# Fitting an antibody to a winged helix

A glutamate on a loop, with acidic neighbours on helix and strand, marks our site on a winged helix-turn-helix domain-containing protein from Eubacteriales. Every structure and binding outcome here is computed, not measured.

Target: MLNNNDYIILSSVRDKDNNLGLCKARGMTIDSLVDKSKLSTSTVRRSIKKLLDREFIDYGVRQINKNTFYVTEKGLMELKSVSKIIKIKGDNL

Starting antibody Fv: VH: EVQLVQSGAEVKKPGASVKVSCKASGYNITDLGMYWVRQAPGQGLEWIGEISAYFGTTNFNEKFKSRATLTVDTSTSTAYLELSSLRSEDTAVYYCARVRSNRYWGQGTLVTVSS VL: DIQMTQSPSSLSASVGDRVTITCKASQNVYNLLAWFQQKPGKAPKGLIYSADILQSGVPSRFSGSGSGTDFTLTISSLQPEDFATYYCQQDDPNQRTFGQGTKVEIK

Predicted starting complex, target first:
């Protein structure tokens, strides 16, 4: 039941450029995810709930009372699986 | 349904080694890390270490680092704890548990070390 | 190493009581704190992680609070199935340390 926006947000939690979102200690805030994904705050919040429920992301260390999120091993495997499917099917994306 | 099924009870002599297995079903064992905990009779819980098959990494409680080995065989969906140079104080129930969800634990494996 | 100290070591309570268990870390563990329930002869069961996030399937009478060094598990109205030993755990993959446990007994 994940839609395209959910995958955009899952992909956005992984922020290699700022070394964020890949471990508990360096999680991404909702504000950072909104900025990176260019999706609305409400869309990001809905997707975060779906991704948490599926264990693709988890809560990290809080920043000034703001929850943070990082990508789990399961989430990384889901991103890899979706990337392979898109790559194998080719070009319509 | 996620299940973690551990190997049976073991009796060992001091100085020996033991290898406890933990077979995972209902999920891909590389999806989430696995940690090991023990509980001596009448005592609390003690963390031994953790393995991520996805990252290929381990972390250990310093107390066990020199004697414990954690492995995963992805082809059989089985995690292993090996503890060497056993002593009587290593007598305990040994548990595997899945990282994050924390509600999925193995049933425990009693290891008794006696001379 | 981080030490986790629970209080009390045991308590007696009746069904319907509000029960509070505390856990103190020897140094800052942020919100990286989990709570577990264990019944005799059974494996532990996760209740709460990240200090205050309820695990899926855990009754809402369980709640966690705190950050840094001082944490609390609360059972708002104790039920017969809640008589057990409770453990806090510092929940960092580099070092996971359990408290000594708190036994909740029927009065």
């Amino acid at each position: 039941m994940l839609n395209n926006n959910d995958y955009i947000i899952l992909s956005s939690v992984r922020d290699k450029d700022n070394n964020l979102g890949l471990c508990k200690a360096r999680g991404m805030t909702i504000d950072s995810l909104v900025d990176k994904s260019k999706l609305s705050t409400s869309t990001v919040r809905r997707s975060i709930k779906k991704l948490l429920d599926r264990e693709f992301i988890d809560y990290g260390v809080r920043q000034i009372n703001k929850n943070t999120f990082y990508v789990t091993e399961k989430g990384l495997m889901e991103l890899k699986s979706v990337s392979k499917i898109i790559k194998i099917k080719g070009d319509n994306l | 349904e996620v299940q973690l099924v551990q190997s049976g009870a073991e009796v060992k002599k001091p100085g020996a080694s033991v290898k406890v297995s933990c077979k995972a079903s209902g999920y891909n064992i590389t999806d989430l890390g696995m940690y090991w905990v023990r509980q001596a009779p009448g005592q609390g819980l003690e963390w031994i270490g953790e393995i991520s098959a996805y990252f290929g990494t381990t972390n250990f409680n310093e107390k066990f680092k020199s004697r414990a080995t954690l492995t995963v065989d992805t082809s059989t969906s089985t995690a292993y704890l090996e503890l060497s140079s056993l002593r009587s104080e290593d007598t305990a129930v040994y548990y595997c548990a899945r990282v994050r969800s924390n509600r999925y634990w193995g049933q425990g494996t009693l290891v008794t070390v006696s001379s | 190493d981080i030490q986790m100290t629970q209080s009390p070591s045991s308590l007696s309570a009746s069904v319907g009581d509000r029960v509070t268990i505390t856990c103190k870390a020897s140094q800052n563990v942020y919100n990286l704190l989990a709570w577990f329930q264990q019944k005799p002869g059974k494996a532990p069961k996760g209740l709460i992680y990240s200090a205050d996030i309820l695990q899926s399937g855990v009754p809402s009478r369980f709640s966690g609070s705190g950050s840094g060094t001082d944490f609390t598990l609360t059972i708002s109205s104790l039920q017969p199935e809640d008589f057990a030993t409770y453990y806090c755990q510092q929940d960092d993959p580099n070092q996971r340390t359990f408290g000594q446990g708190t036994k909740v007994e029927i009065k």

H: and L: mark the antibody's heavy and light chains, each numbered sequentially; target residues have no prefix.

## 1. Positions L:49 and L:53

Judge L:tyrosine 49 to phenylalanine with L:isoleucine 53 to proline: does binding drop?

Prediction: Yes, it drops, and the start remains the running best. Both original residues rest against Tyr59. The variant cannot be placed reliably, so contacts offer no explanation.

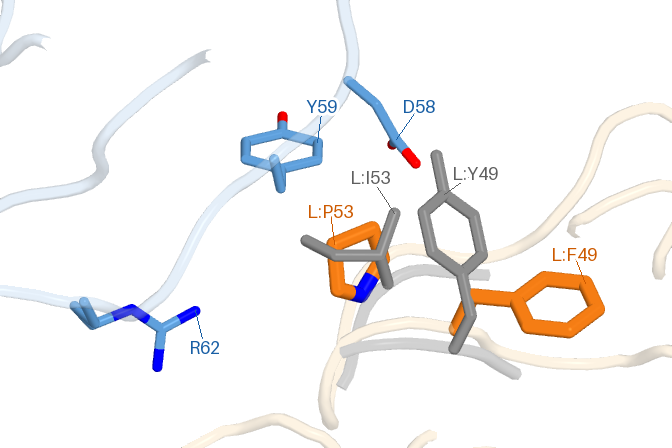
L:tyrosine 49 to phenylalanine and L:isoleucine 53 to proline (old gray, new orange) near target Tyr59 (blue). Here and below, any dashes link polar atoms that lie close in one sampled model; the description keeps to bonds found in a majority of the models.

## 2. Positions H:31 and L:30

Is H:aspartate 31 to tryptophan with L:tyrosine 30 to asparagine worth pursuing?

Prediction: Yes, it binds better and becomes the running best. H:Trp31 keeps the backbone hydrogen bond to Lys74 and reaches Met77, while L:Asn30 preserves contact with Val61. Covering nonpolar methionine may outweigh H:Gly33's lost bond to Glu73, though neither substitution is isolated.

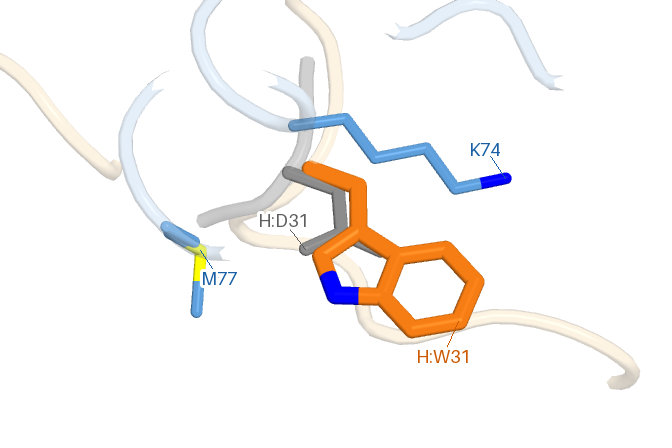
H:aspartate 31 to tryptophan, beside Lys74 and Met77.

## 3. Position H:101

Does the H:serine 101 to arginine variant retain less affinity than the running best?

Prediction: No, it retains about the same, and serine stays. Serine grazes Glu55; arginine bonds to Leu52's backbone and pairs with Asp58. Losing L:Asp91's backbone bond to Lys24 may offset that.

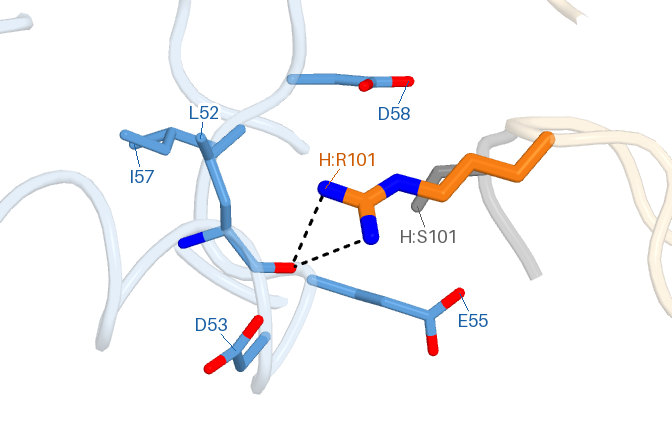
H:serine 101 to arginine, near Leu52, Glu55 and Asp58.

## 4. Position H:100

Judge H:arginine 100 to glycine: does binding drop?

Prediction: No, it climbs, and glycine is kept. Arginine contacts Asp58, Tyr70 and Thr72 and forms a salt bridge with Glu73; glycine hardly reaches the target. However, H:Leu32 now meets Thr72, and the backbones of H:Ser101 and H:Asn102 bond to Glu55. A small, flexible residue probably lets CDR-H3 settle closer.

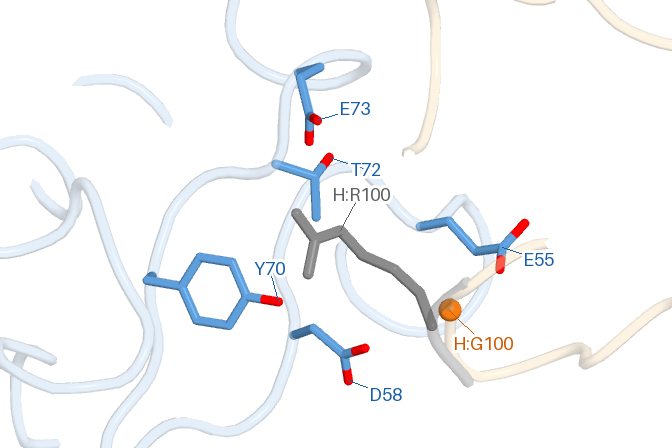
H:arginine 100 to glycine, among Glu55, Asp58 and Glu73.

## 5. Positions H:32 and H:101

Is H:leucine 32 to phenylalanine with H:serine 101 to arginine worth pursuing?

Prediction: Yes, it binds better, and both carry forward. Leucine touches only Thr72, whereas the broad ring also covers Glu55 and Lys74. Arginine trades serine's Glu55 bonds for Leu52 packing and a backbone bond to Asp58. Its earlier neutrality points toward phenylalanine, but the loop has since changed.

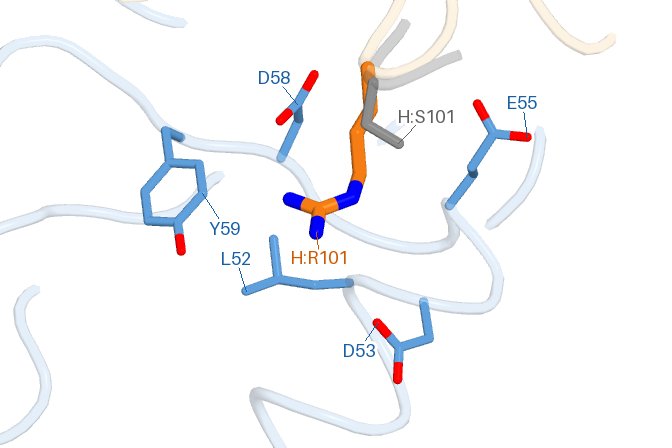
H:serine 101 to arginine, beside Leu52 and Asp58.

## 6. Positions L:50 and L:91

Does L:serine 50 to arginine with L:aspartate 91 to leucine retain less affinity?

Prediction: Yes, it retains less and is set aside. Arginine exchanges a backbone bond to Arg62 for contacts with Tyr59 and Gly60. Leucine forfeits aspartate's salt bridge and backbone bond to Lys24, plausibly leaving that charge poorly matched.

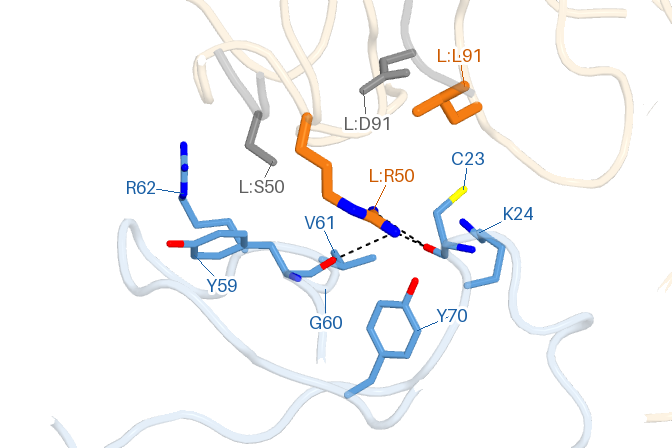
L:serine 50 to arginine and L:aspartate 91 to leucine, with Lys24, Tyr59 and Arg62.

## 7. Positions H:32 and L:31

Judge H:phenylalanine 32 to glutamate with L:asparagine 31 to isoleucine: does binding drop?

Prediction: Yes, sharply; neither is kept. No dependable pose emerges. Glutamate might repel Glu55 where the ring sat, and isoleucine's side chain cannot reproduce asparagine's hydrogen bonds to the Gly60 and Arg62 backbones.

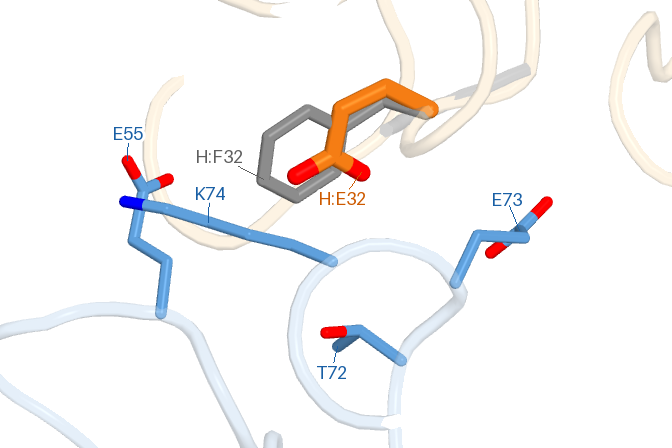
H:phenylalanine 32 to glutamate, laid onto the earlier pose near Glu55 and Lys74.

## 8. Positions H:55 and H:102

Is H:phenylalanine 55 to proline with H:asparagine 102 to tyrosine worth pursuing?

Prediction: Yes, it binds better and becomes the running best. Proline gives up packing against Glu73 and Leu76, while H:Trp31 shifts from Met77 to Glu73 and loses its Lys74 backbone bond. Tyrosine keeps the backbone bond to Glu55, lies against Asp53 and bonds to its backbone. That longer reach may repay the losses, though proline could also contribute.

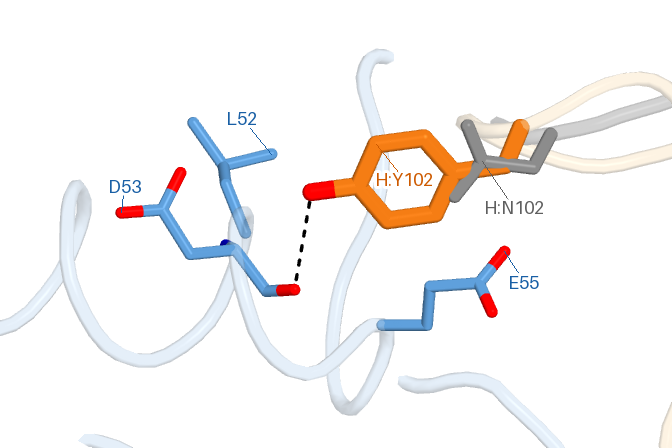
H:asparagine 102 to tyrosine, beside Asp53 and Glu55.

## 9. Positions H:102 and L:53

Does H:tyrosine 102 to asparagine with L:isoleucine 53 to arginine retain less affinity?

Prediction: Yes, far less, so the running best stands. Asparagine holds Glu55 but loses Asp53. Arginine adds a hydrogen bond to Tyr59 but brings positive charge near Arg62. Either change could be costly.

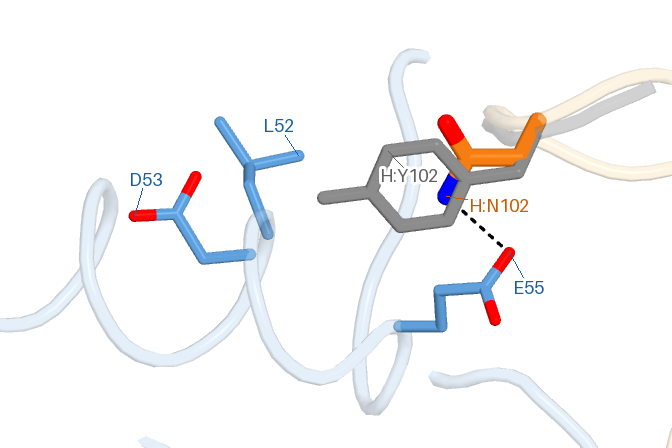
H:tyrosine 102 to asparagine, beside Asp53 and Glu55.

## 10. Positions H:32 and H:102

Judge H:phenylalanine 32 to tyrosine with H:tyrosine 102 to phenylalanine: does binding drop?

Prediction: Yes, it drops, and neither stays. H:Tyr32 gains hydrogen bonds to Glu55 and Lys74 but leaves Thr72. H:Phe102 loses steady contact with Asp53 and Glu55, suggesting that the hydroxyl helps anchor this ring.

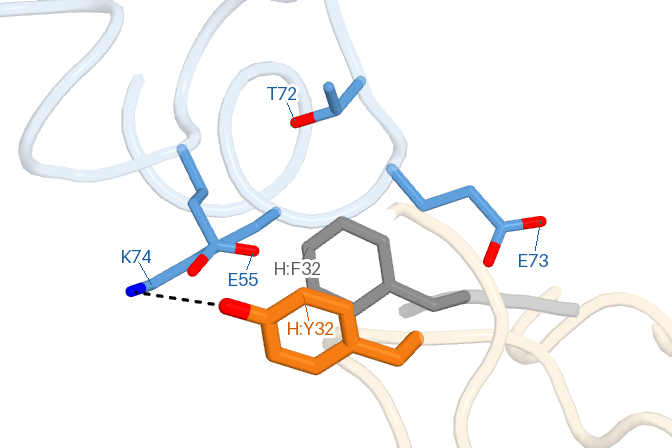
H:phenylalanine 32 to tyrosine, among Glu55, Thr72 and Lys74.

## 11. Position H:98

Is the H:arginine 98 to tryptophan variant worth pursuing?

Prediction: No, it binds far worse, so arginine stays. The salt bridge to Glu55 gives way to a glancing touch, and other residues lose contacts with Glu73 and Asp58. Neutral bulk seems a poor substitute for the charge pair.

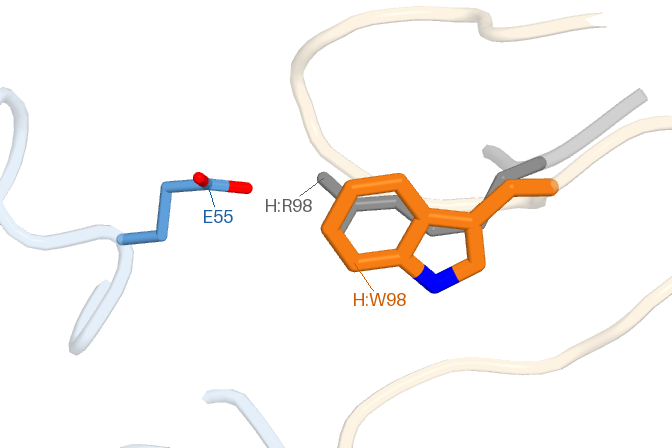
H:arginine 98 to tryptophan, beside Glu55.

## 12. Positions H:31 and H:101

Does H:tryptophan 31 to glutamine with H:arginine 101 to lysine retain less affinity?

Prediction: Yes, much less, and both are discarded. Glutamine touches Met77 instead of Glu73. Lysine leaves Leu52 and Asp58 for Glu55 and a salt bridge with Asp53. H:Phe32 and H:Tyr102 lose packing, so conserving charge apparently does not ensure fit.

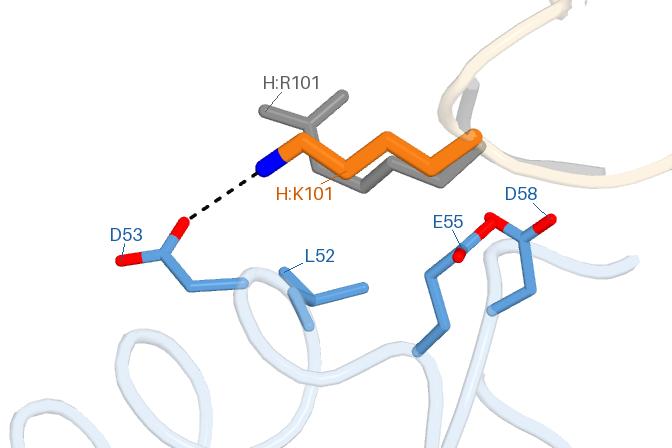
H:arginine 101 to lysine, near Leu52, Asp53 and Asp58.

## 13. Positions H:32 and H:102

Judge H:phenylalanine 32 to tryptophan with H:tyrosine 102 to aspartate: does binding drop?

Prediction: Yes, steeply; the running best is unchanged. The larger ring swaps Lys74 for Asp58. Aspartate loses tyrosine's hold on Asp53 and Glu55, perhaps repelled by their negative charges.

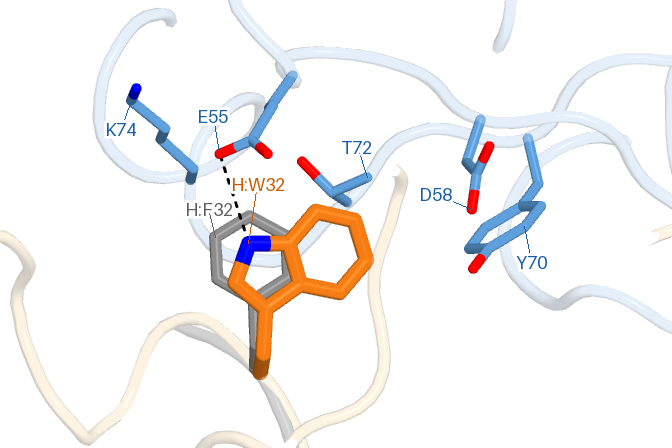
H:phenylalanine 32 to tryptophan, near Asp58, Thr72 and Lys74.

## 14. Positions H:31 and L:53

Is H:tryptophan 31 to glutamate with L:isoleucine 53 to lysine worth pursuing?

Prediction: No, it binds far worse and is dropped. Glutamate contacts Lys74 and Met77 but loses Glu73. Lysine keeps Tyr59 and bonds to Asn67, yet sits near Arg62. Like charges may hurt at both positions.

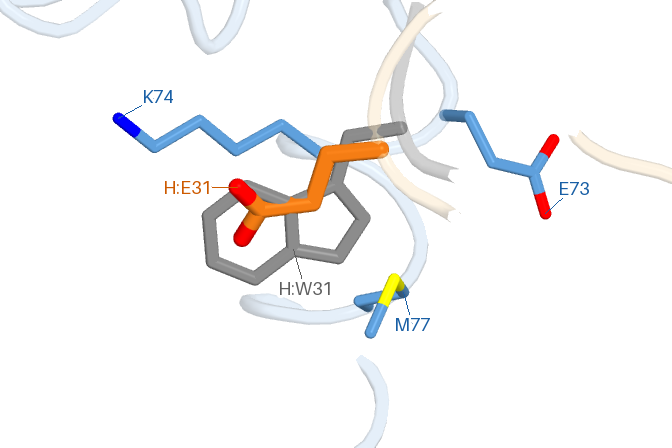
H:tryptophan 31 to glutamate, beside Glu73, Lys74 and Met77.

## 15. Position H:32

Does H:phenylalanine 32 to tyrosine alone retain less affinity?

Prediction: Yes, far less; phenylalanine stays. Tyrosine bonds to Glu55 but abandons Thr72 and Lys74, suggesting that its hydroxyl displaces the ring. Contacts do not clearly explain why variant 10, which includes this substitution, suffers less.

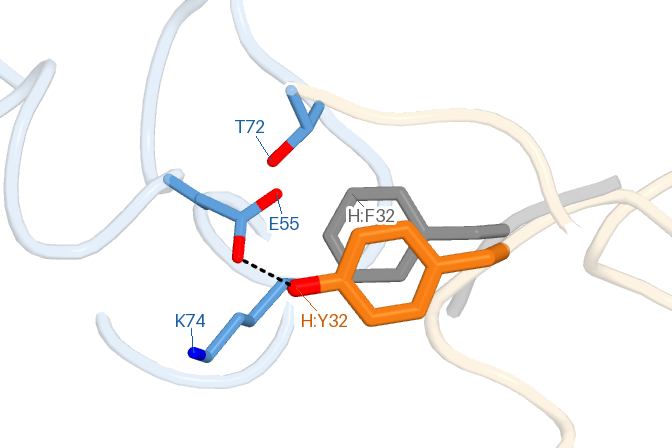
H:phenylalanine 32 to tyrosine, with Glu55, Thr72 and Lys74.

## 16. Positions H:100 and H:101

Judge H:glycine 100 to histidine with H:arginine 101 to leucine: does binding drop?

Prediction: Yes, heavily, and neither carries forward. Histidine engages Glu55 and Asp58, which glycine only brushes, but leucine loses the Leu52 packing and Asp58 bond. H:Tyr102 also releases Asp53's backbone, hinting at an unseated loop.

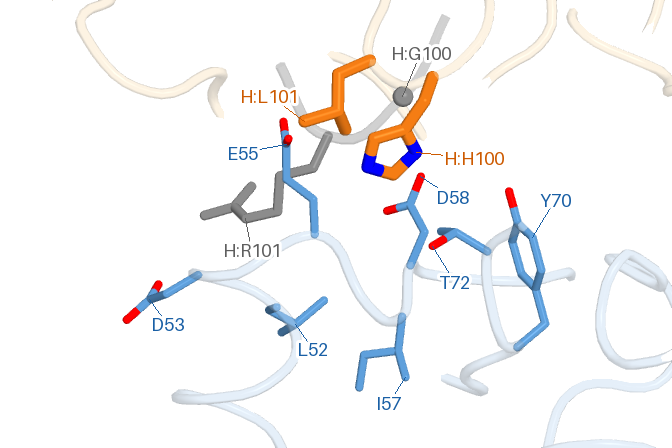
H:glycine 100 to histidine and H:arginine 101 to leucine, near Leu52, Glu55 and Asp58.

## 17. Positions H:102 and L:53

Is H:tyrosine 102 to lysine with L:isoleucine 53 to arginine worth pursuing?

Prediction: No, it binds far worse and is set aside. Lysine keeps the bond to Asp53's backbone but not the packing there. Arginine again bonds to Tyr59 close to Arg62, and L:Tyr49 loses Asp58. Lost packing and repulsion may both contribute.

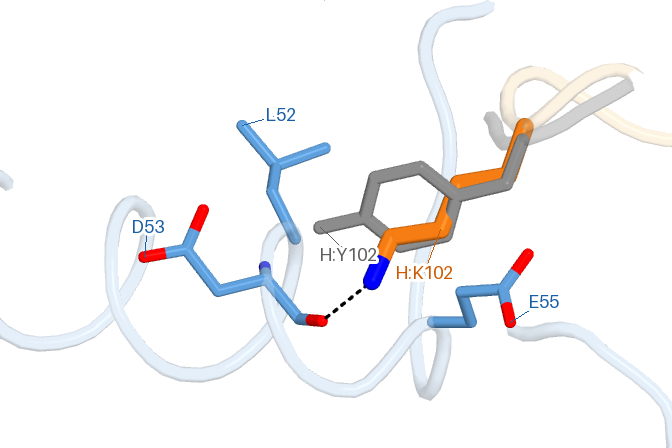
H:tyrosine 102 to lysine, beside Asp53 and Glu55.

## What does this target want?

The overall best is variant 8, which inherits the substitutions of variants 2, 4 and 5 and is predicted to bind far better than the start.

Its sequence: VH: EVQLVQSGAEVKKPGASVKVSCKASGYNITWFGMYWVRQAPGQGLEWIGEISAYPGTTNFNEKFKSRATLTVDTSTSTAYLELSSLRSEDTAVYYCARVGRYRYWGQGTLVTVSS VL: DIQMTQSPSSLSASVGDRVTITCKASQNVNNLLAWFQQKPGKAPKGLIYSADILQSGVPSRFSGSGSGTDFTLTISSLQPEDFATYYCQQDDPNQRTFGQGTKVEIK

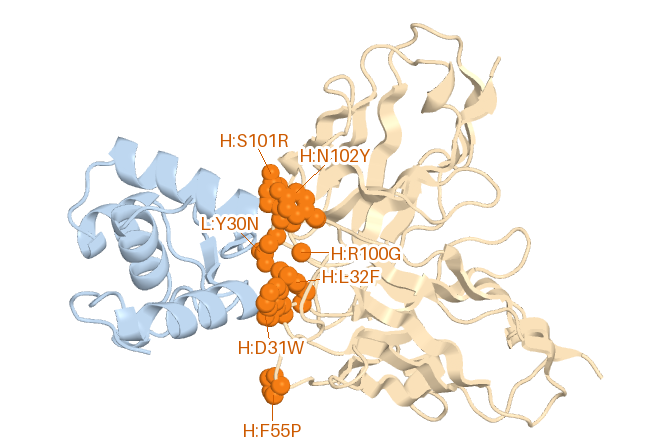
The final complex, target pale blue and binder pale orange, with side chains that differ from the start as orange spheres.

The predictions favor a CDR-H3 fitted around Glu55: positive H:Arg98 for the salt bridge, tiny H:Gly100 for room, long H:Arg101 against Leu52, and H:Tyr102 reaching Asp53. In CDR-H1, they favor broad H:Trp31 over Glu73 and Lys74, and the plain ring of H:Phe32 against Thr72. On the light chain, they favor keeping polar L:Asn31 at the Gly60 and Arg62 backbones, nonpolar L:Ile53 on Tyr59, and acidic L:Asp91 by Lys24.

They disfavor acids at H:31, H:32 or H:102, tyrosine at H:32, bulk at H:100, and positive charge at L:53. Single substitutions support the preferences at H:32, H:98 and H:100; the rest are inferred from paired changes.